Q: The target is a calponin-homology (CH) domain-containing protein from Trichoplax.

Target sequence: MDENPKDSGNDGSVRKRVGPKVNSSQEKRVMKWIGRCIRESIGEDAYGALRDGVALIKLYNALCPDMHLEYVKPTTLEDQKQNIELFLDYAQDFEVSAEDLFEVEHLLEGTNIPQVLYGIEAFARHIEICGFVVPPFQ

Starting minibinder sequence: SELEEEEEFLKFLMKIVVDIMAFIKQLLEEGEGDEEALEEAMSIARRIHSILKKKLKDVQRKIKKQ

The two are predicted to dock like this:
């Protein structure tokens, strides 16, 4: 875990159960990194930018040129779910532990965005271990 | 089933190959040994990983069709 000053606020504006709070430093770092990898400006809102799964498929294709994944145009929630599932299915091929990766619901429903961000970081490390060129997080 | 046993075996082989790639990468980063030979070994390991990945996805598709 990268140690920046933590966002200490657990804002009570989230409905019944407050999910884990997103660390804004981590969110900005990961989202900027993704944008660099896919050569697109996608902003810094991880839930908004990643929930349809398209950026994740583009990330996979950018880092793993040996395979090319085809995403579906995300017009329905099922399309979005399908894209996320495709990413997760292929990310597991690099031995990212189940504990470090994330579940579809964490992203699709926004229930655990911190886990999504950690899972993306873990994926990047495992890709780099396998000899692919991975831009550094900064 | 035989397909599920094959899937488990392929996952085991993929874990081994990933561990081997991690070791080769560590040696390359530390400047240990013959860099050209290590880079060739990494290329071979990545090819094996790609082959195992394709076989695993084929097996998983067959299991889904059962």

A: Every structure and outcome discussed here is predicted, and none comes from measurement.

Q: What does R46F, in the binder's second helix, do?

A: It is expected to reduce affinity. The arginine rests against the target's C130, G131 and F132, where a helix gives way to a loop. With phenylalanine, the binder cannot be placed reliably on the target. A rigid ring may fit less easily than a flexible, charged chain, but there are no new contacts to confirm that. The starting design remains the template, the best so far and the basis for the next edit.

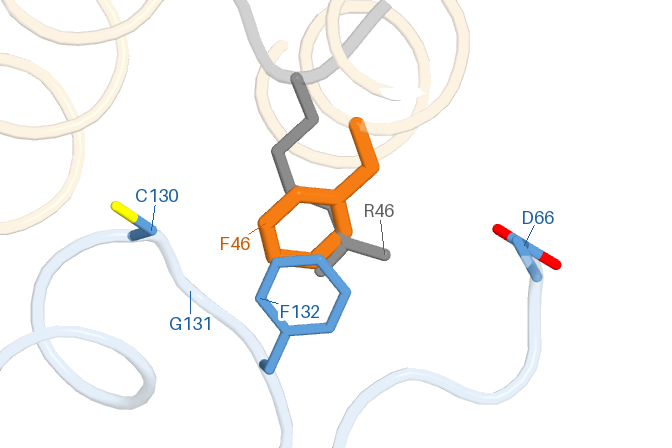
Binder edit R46F, with the old side chain in gray, the new one in orange, and target D66, C130, G131 and F132 in blue. Each close-up shows one of several predicted models, with close polar atoms joined by dashes; the description keeps to bonds found in a majority of the models.

Q: How about K57V, further along that helix?

A: This design scores above the template and replaces it. The lysine forms salt bridges with target D89 and D93 and leans on Y90, while valine keeps only the Y90 contact. Nearby, binder K53 picks up a salt bridge to D89, although binder H49 loses its hydrogen bond to the D93 backbone. A compact hydrophobic group plausibly suits the tyrosine ring, with K53 taking over some of the charge pairing.

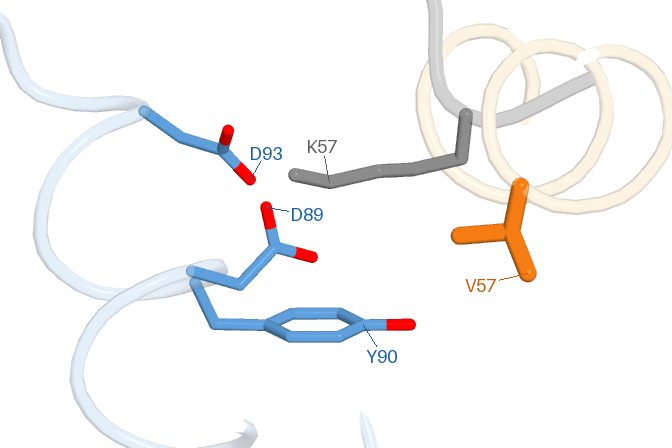
Binder edit K57V beside target D89, Y90 and D93.

Q: With V57 in place, what comes of R46F?

A: It is predicted to be severely damaging, so the template stands. Here R46 touches target F132 and forms a salt bridge with target D66. Phenylalanine cannot pair with that acid, which may be why no dependable complex emerges.

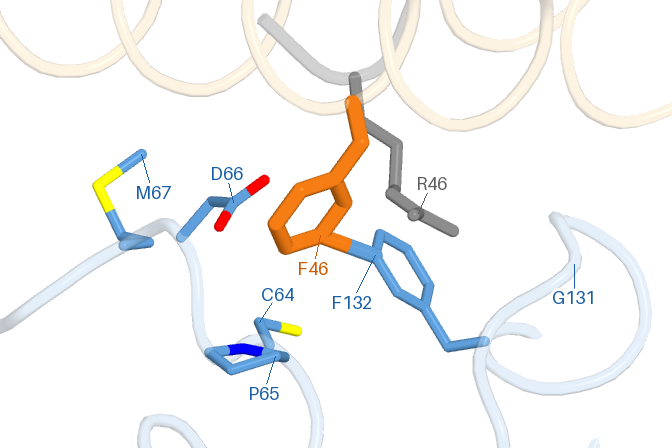
Binder edit R46F near target C64, P65, D66, M67, G131 and F132.

Q: And the pair R46F/Q60R?

A: Together they are expected to enhance affinity, and both enter the template. F46 gives up the salt bridge to target D66 and lies against G131 and F132. Binder Q60 has no lasting partner, whereas R60 lies along target Y90, hydrogen-bonds to it and forms a salt bridge with D93. Since R46F alone fares badly on the same template, Q60R makes the difference, perhaps by providing another anchor. Whether F46 itself helps is unresolved.

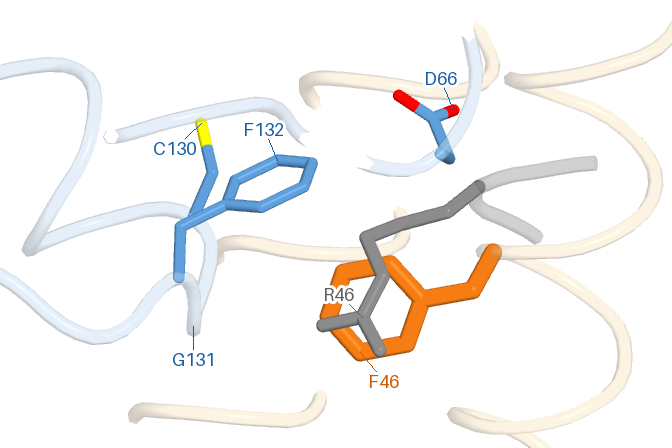
Binder edit R46F with target D66, C130, G131 and F132.

Q: What happens with H49F, a helical turn from F46?

A: The design scores far below the template and is dropped. The histidine hydrogen-bonds to target D66 and touches F94. Phenylalanine offers a ring without the polar nitrogens, so losing that bond may matter on this template, though the modelled complex is too uncertain to show it.

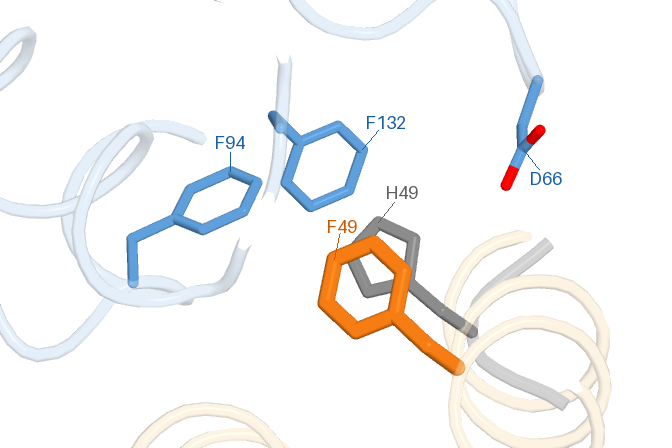
Binder edit H49F among target D66, F94 and F132.

Q: What about M42Q/S50A, both in the second helix?

A: The pair is predicted to be advantageous and is carried forward. Binder position 42 stays at the fringe, with methionine grazing target C130 and glutamine grazing G131. Binder A50 still sits against target D66, without the backbone hydrogen bond seen with serine. Alanine generally favors a helix, which could help, but the contacts do not explain the gain and neither edit can be credited alone.

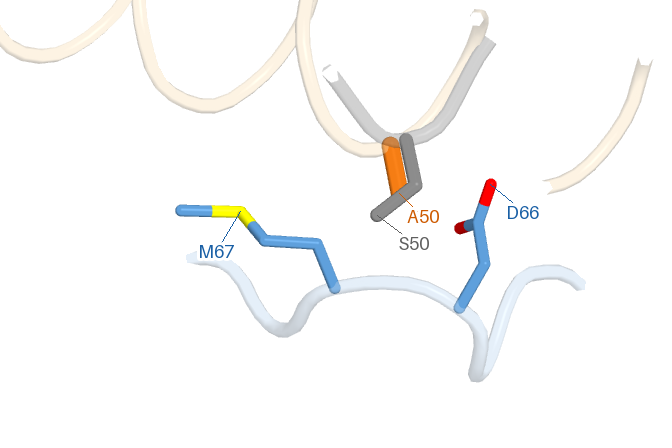
Binder edit S50A next to target D66 and M67.

Q: How does K64R, near the binder's C-terminus, fare?

A: It scores about level with the template, which keeps K64. The lysine hydrogen-bonds to target Q82, while arginine only brushes that residue. This suggests that the bond contributes little.

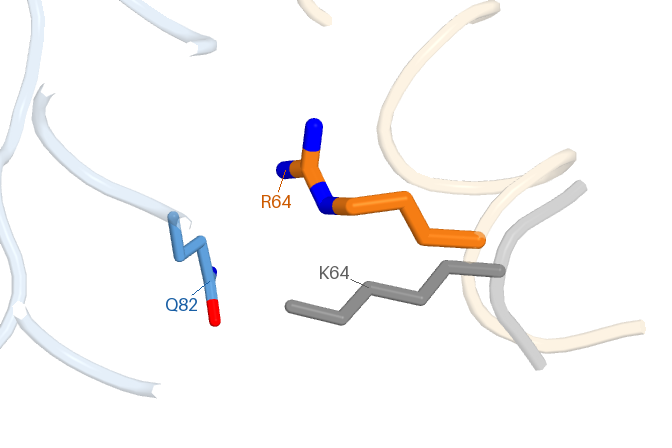
Binder edit K64R alongside target Q82.

Q: What is the effect of F46V/R60I?

A: This design is expected to be a much weaker binder and is set aside. In the template, F46 covers target G131 and F132, and R60 hydrogen-bonds to target Y90. The variant has no trustworthy bound arrangement. Both replacements are shorter and branched near the backbone, and isoleucine's side chain cannot hydrogen-bond, so lost reach and polarity are plausible causes. Their shares cannot be separated.

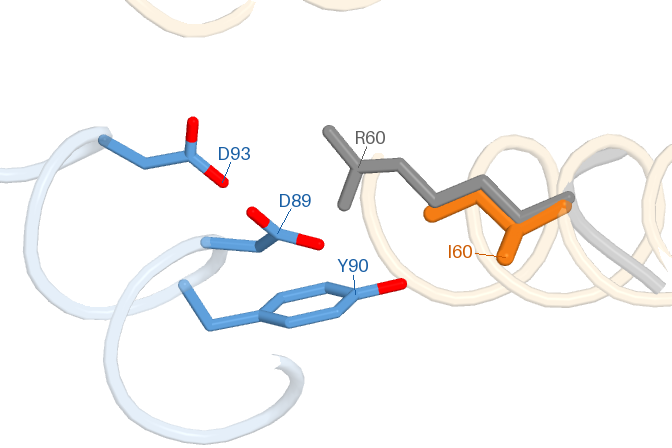
Binder edit R60I, overlaid on the template's pose, with target D89, Y90 and D93.

Q: And M14Q/K53W, one edit in each helix?

A: The combination is predicted to be highly damaging, leaving the template as it is. Binder M14 touches target D93. Binder K53 nestles among target Y60, M67 and Y90, hydrogen-bonds to Y60 and the backbones of C64 and M67, and forms a salt bridge with D66. The variant finds no convincing placement. Bulky tryptophan probably cannot reproduce that network, though M14Q may also be responsible.

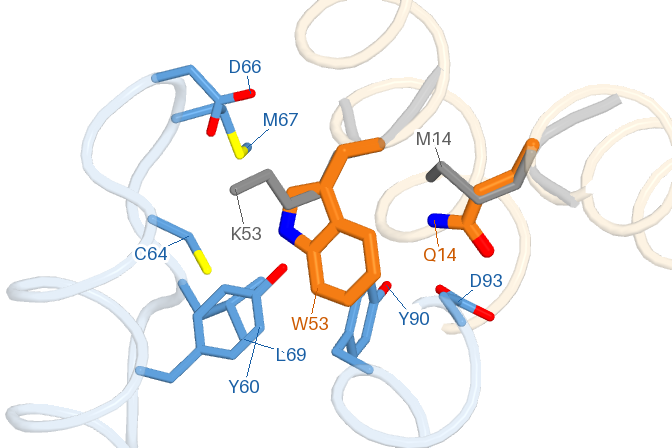
Binder edits M14Q/K53W, overlaid on the template's pose, with target Y60, C64, D66, M67, L69, Y90 and D93.

Q: What does A50E do?

A: It is predicted to be tolerated, with no clear gain, so A50 stays. Glutamate lies against target D66 as alanine does, despite the like charges. Elsewhere, binder K15 and V18 gain contacts with target E95 and C130 respectively, while binder R60 loses its hydrogen bond to Y90. These shifts may offset one another.

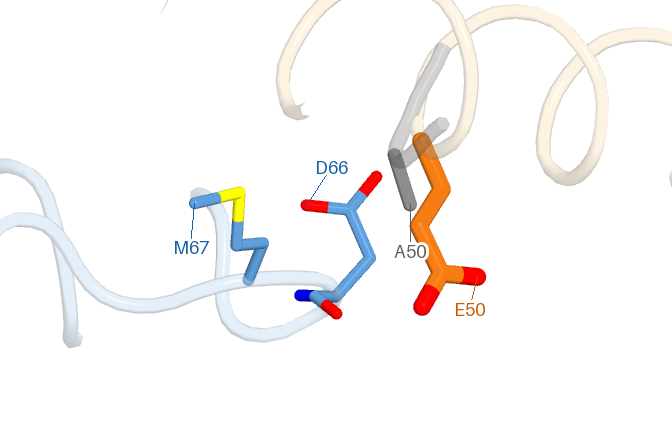
Binder edit A50E beside target D66 and M67.

Q: How about A22V, in the first helix?

A: Affinity is expected to stay about the same, and the edit is not kept. Alanine meets target I129, and valine reaches C130 as well. A little extra hydrophobic contact here apparently adds little.

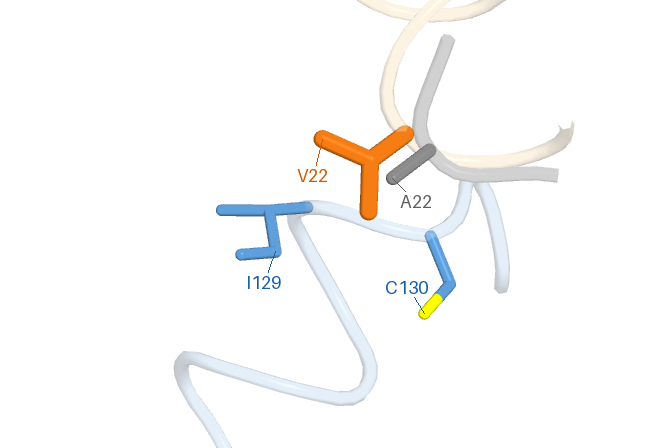
Binder edit A22V facing target I129 and C130.

Q: What comes of R60H/K64I?

A: These edits are expected to reduce affinity sharply, and neither is retained. The template's R60 and K64 hydrogen-bond to target Y90 and Q82 respectively, while the variant's position on the target is uncertain. Histidine is shorter than arginine and mostly neutral, so it may fail to replace that anchor. This agrees with the design containing R60I, but both carry a second edit.

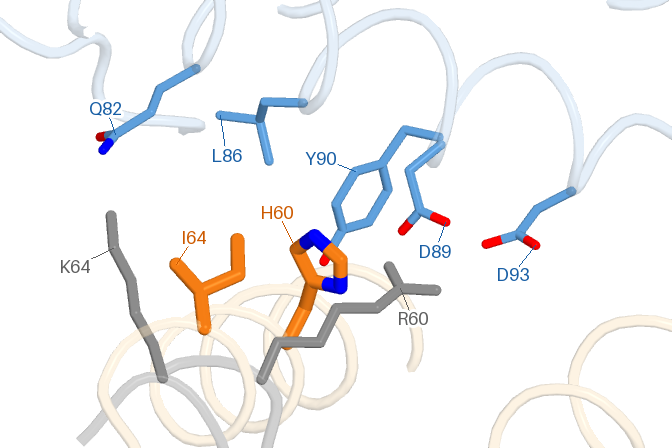
Binder edits R60H/K64I, overlaid on the template's pose, with target Q82, L86, D89, Y90 and D93.

Q: Now that the template has Q42 and A50, what does H49F do?

A: Here it is predicted to be tolerated, though without an advantage, so H49 remains. Phenylalanine loses the hydrogen bond to target D66 but fits against D66, F94 and F132, and binder R60 loses its hydrogen bond to target Y90. Broader aromatic contact may compensate. The contacts do not reveal why the earlier template responds so differently.

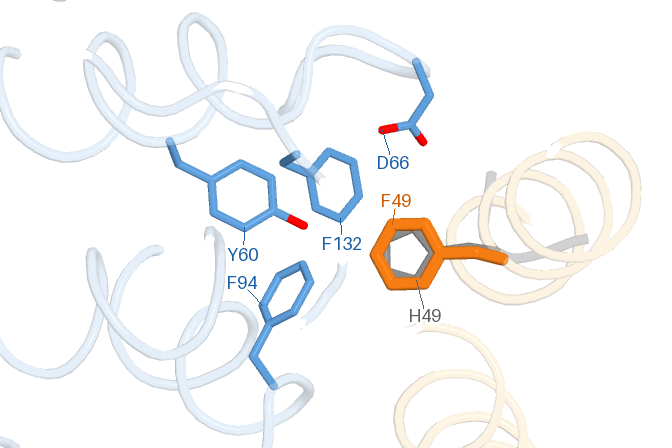
Binder edit H49F amid target Y60, D66, F94 and F132.

Q: And K53F/K64I?

A: The design scores roughly the same as the template, which is retained. F53 gives up lysine's hydrogen bonds and salt bridge but settles among target Y60, M67, H68, L69 and Y90. I64 loses the bond to target Q82 and finds no stable partner. Nonpolar contact at binder position 53 seems able to stand in for the polar network. K64I passing here also points toward R60H as the likelier problem in R60H/K64I.

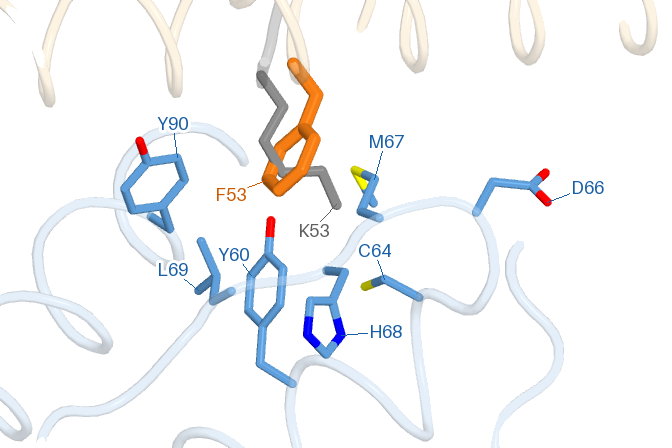
Binder edit K53F with target Y60, C64, D66, M67, H68, L69 and Y90.

Q: What happens with A22K?

A: This design is expected to be a stronger binder and becomes the template. Lysine keeps alanine's contact with target I129, extends to C130 and forms a salt bridge with E95. Valine also reaches I129 and C130 without a benefit, so the charge pairing is the likely source of the gain.

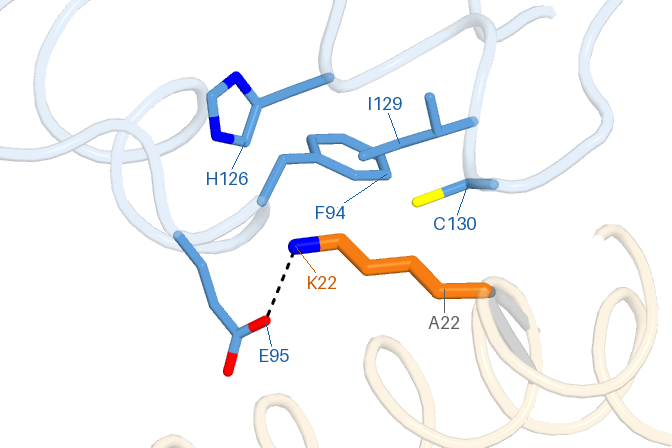
Binder edit A22K near target F94, E95, H126, I129 and C130.

Q: How does I16K/H49F fare?

A: It scores below the template and is not adopted. Binder position 16, in the first helix, makes no consistent target contact with either side chain. F49 still touches target F94 but loses the hydrogen bond to D66, this time without gaining F132. That uncompensated loss could explain the drop, although I16K might also disturb the binder's own fold.

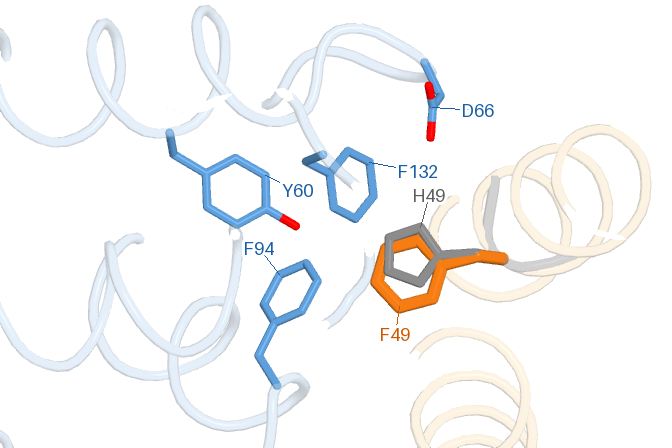
Binder edit H49F shown with target Y60, D66, F94 and F132.

Q: Which design is best overall?

A: The one carrying A22K/M42Q/R46F/S50A/K57V/Q60R. It scores far above the start, and its interface is predicted with confidence.

Final sequence: SELEEEEEFLKFLMKIVVDIMKFIKQLLEEGEGDEEALEEAQSIAFRIHAILKKKLVDVRRKIKKQ

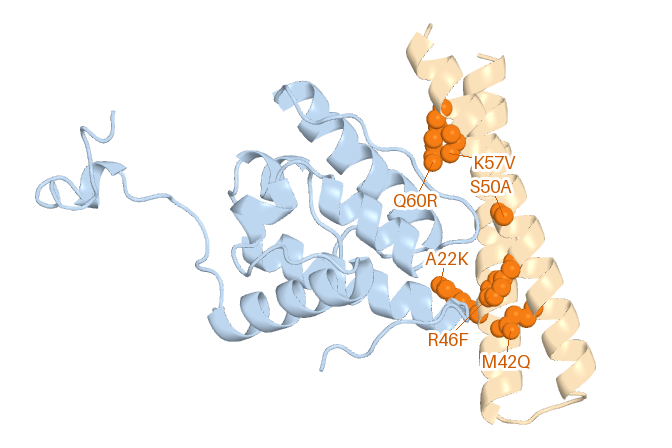
The whole final complex, with the target in pale blue, the binder in pale orange and side chains that differ from the start as orange spheres.

Q: What does this target want from a binder?

A: The predictions favor nonpolar contact with its aromatic residues, combined with long, positive side chains that reach its acids. On the binder's second helix, that means a compact hydrophobic residue at 57 against target Y90 and M67, and arginine at 60 for target Y90 and D93. Lysine at 53 engages target Y60 and the loop around D66, though phenylalanine is tolerated alongside K64I. Histidine is the safer choice at 49, linking target D66 and F94. Phenylalanine at 46 fits target G131 and F132, but only in designs that also have R60.

On the first helix, the predictions favor lysine at 22 to pair with target E95, while binder V18, M21 and K25 cover the surface around target F94, I129 and C130. Binder positions 50 and 64 appear more forgiving.

They argue against R46F without R60, and against the combinations that shorten R60 or pair W53 with Q14. H49F ranges from neutral to severely damaging, so an edit's predicted effect on one template may not hold on another.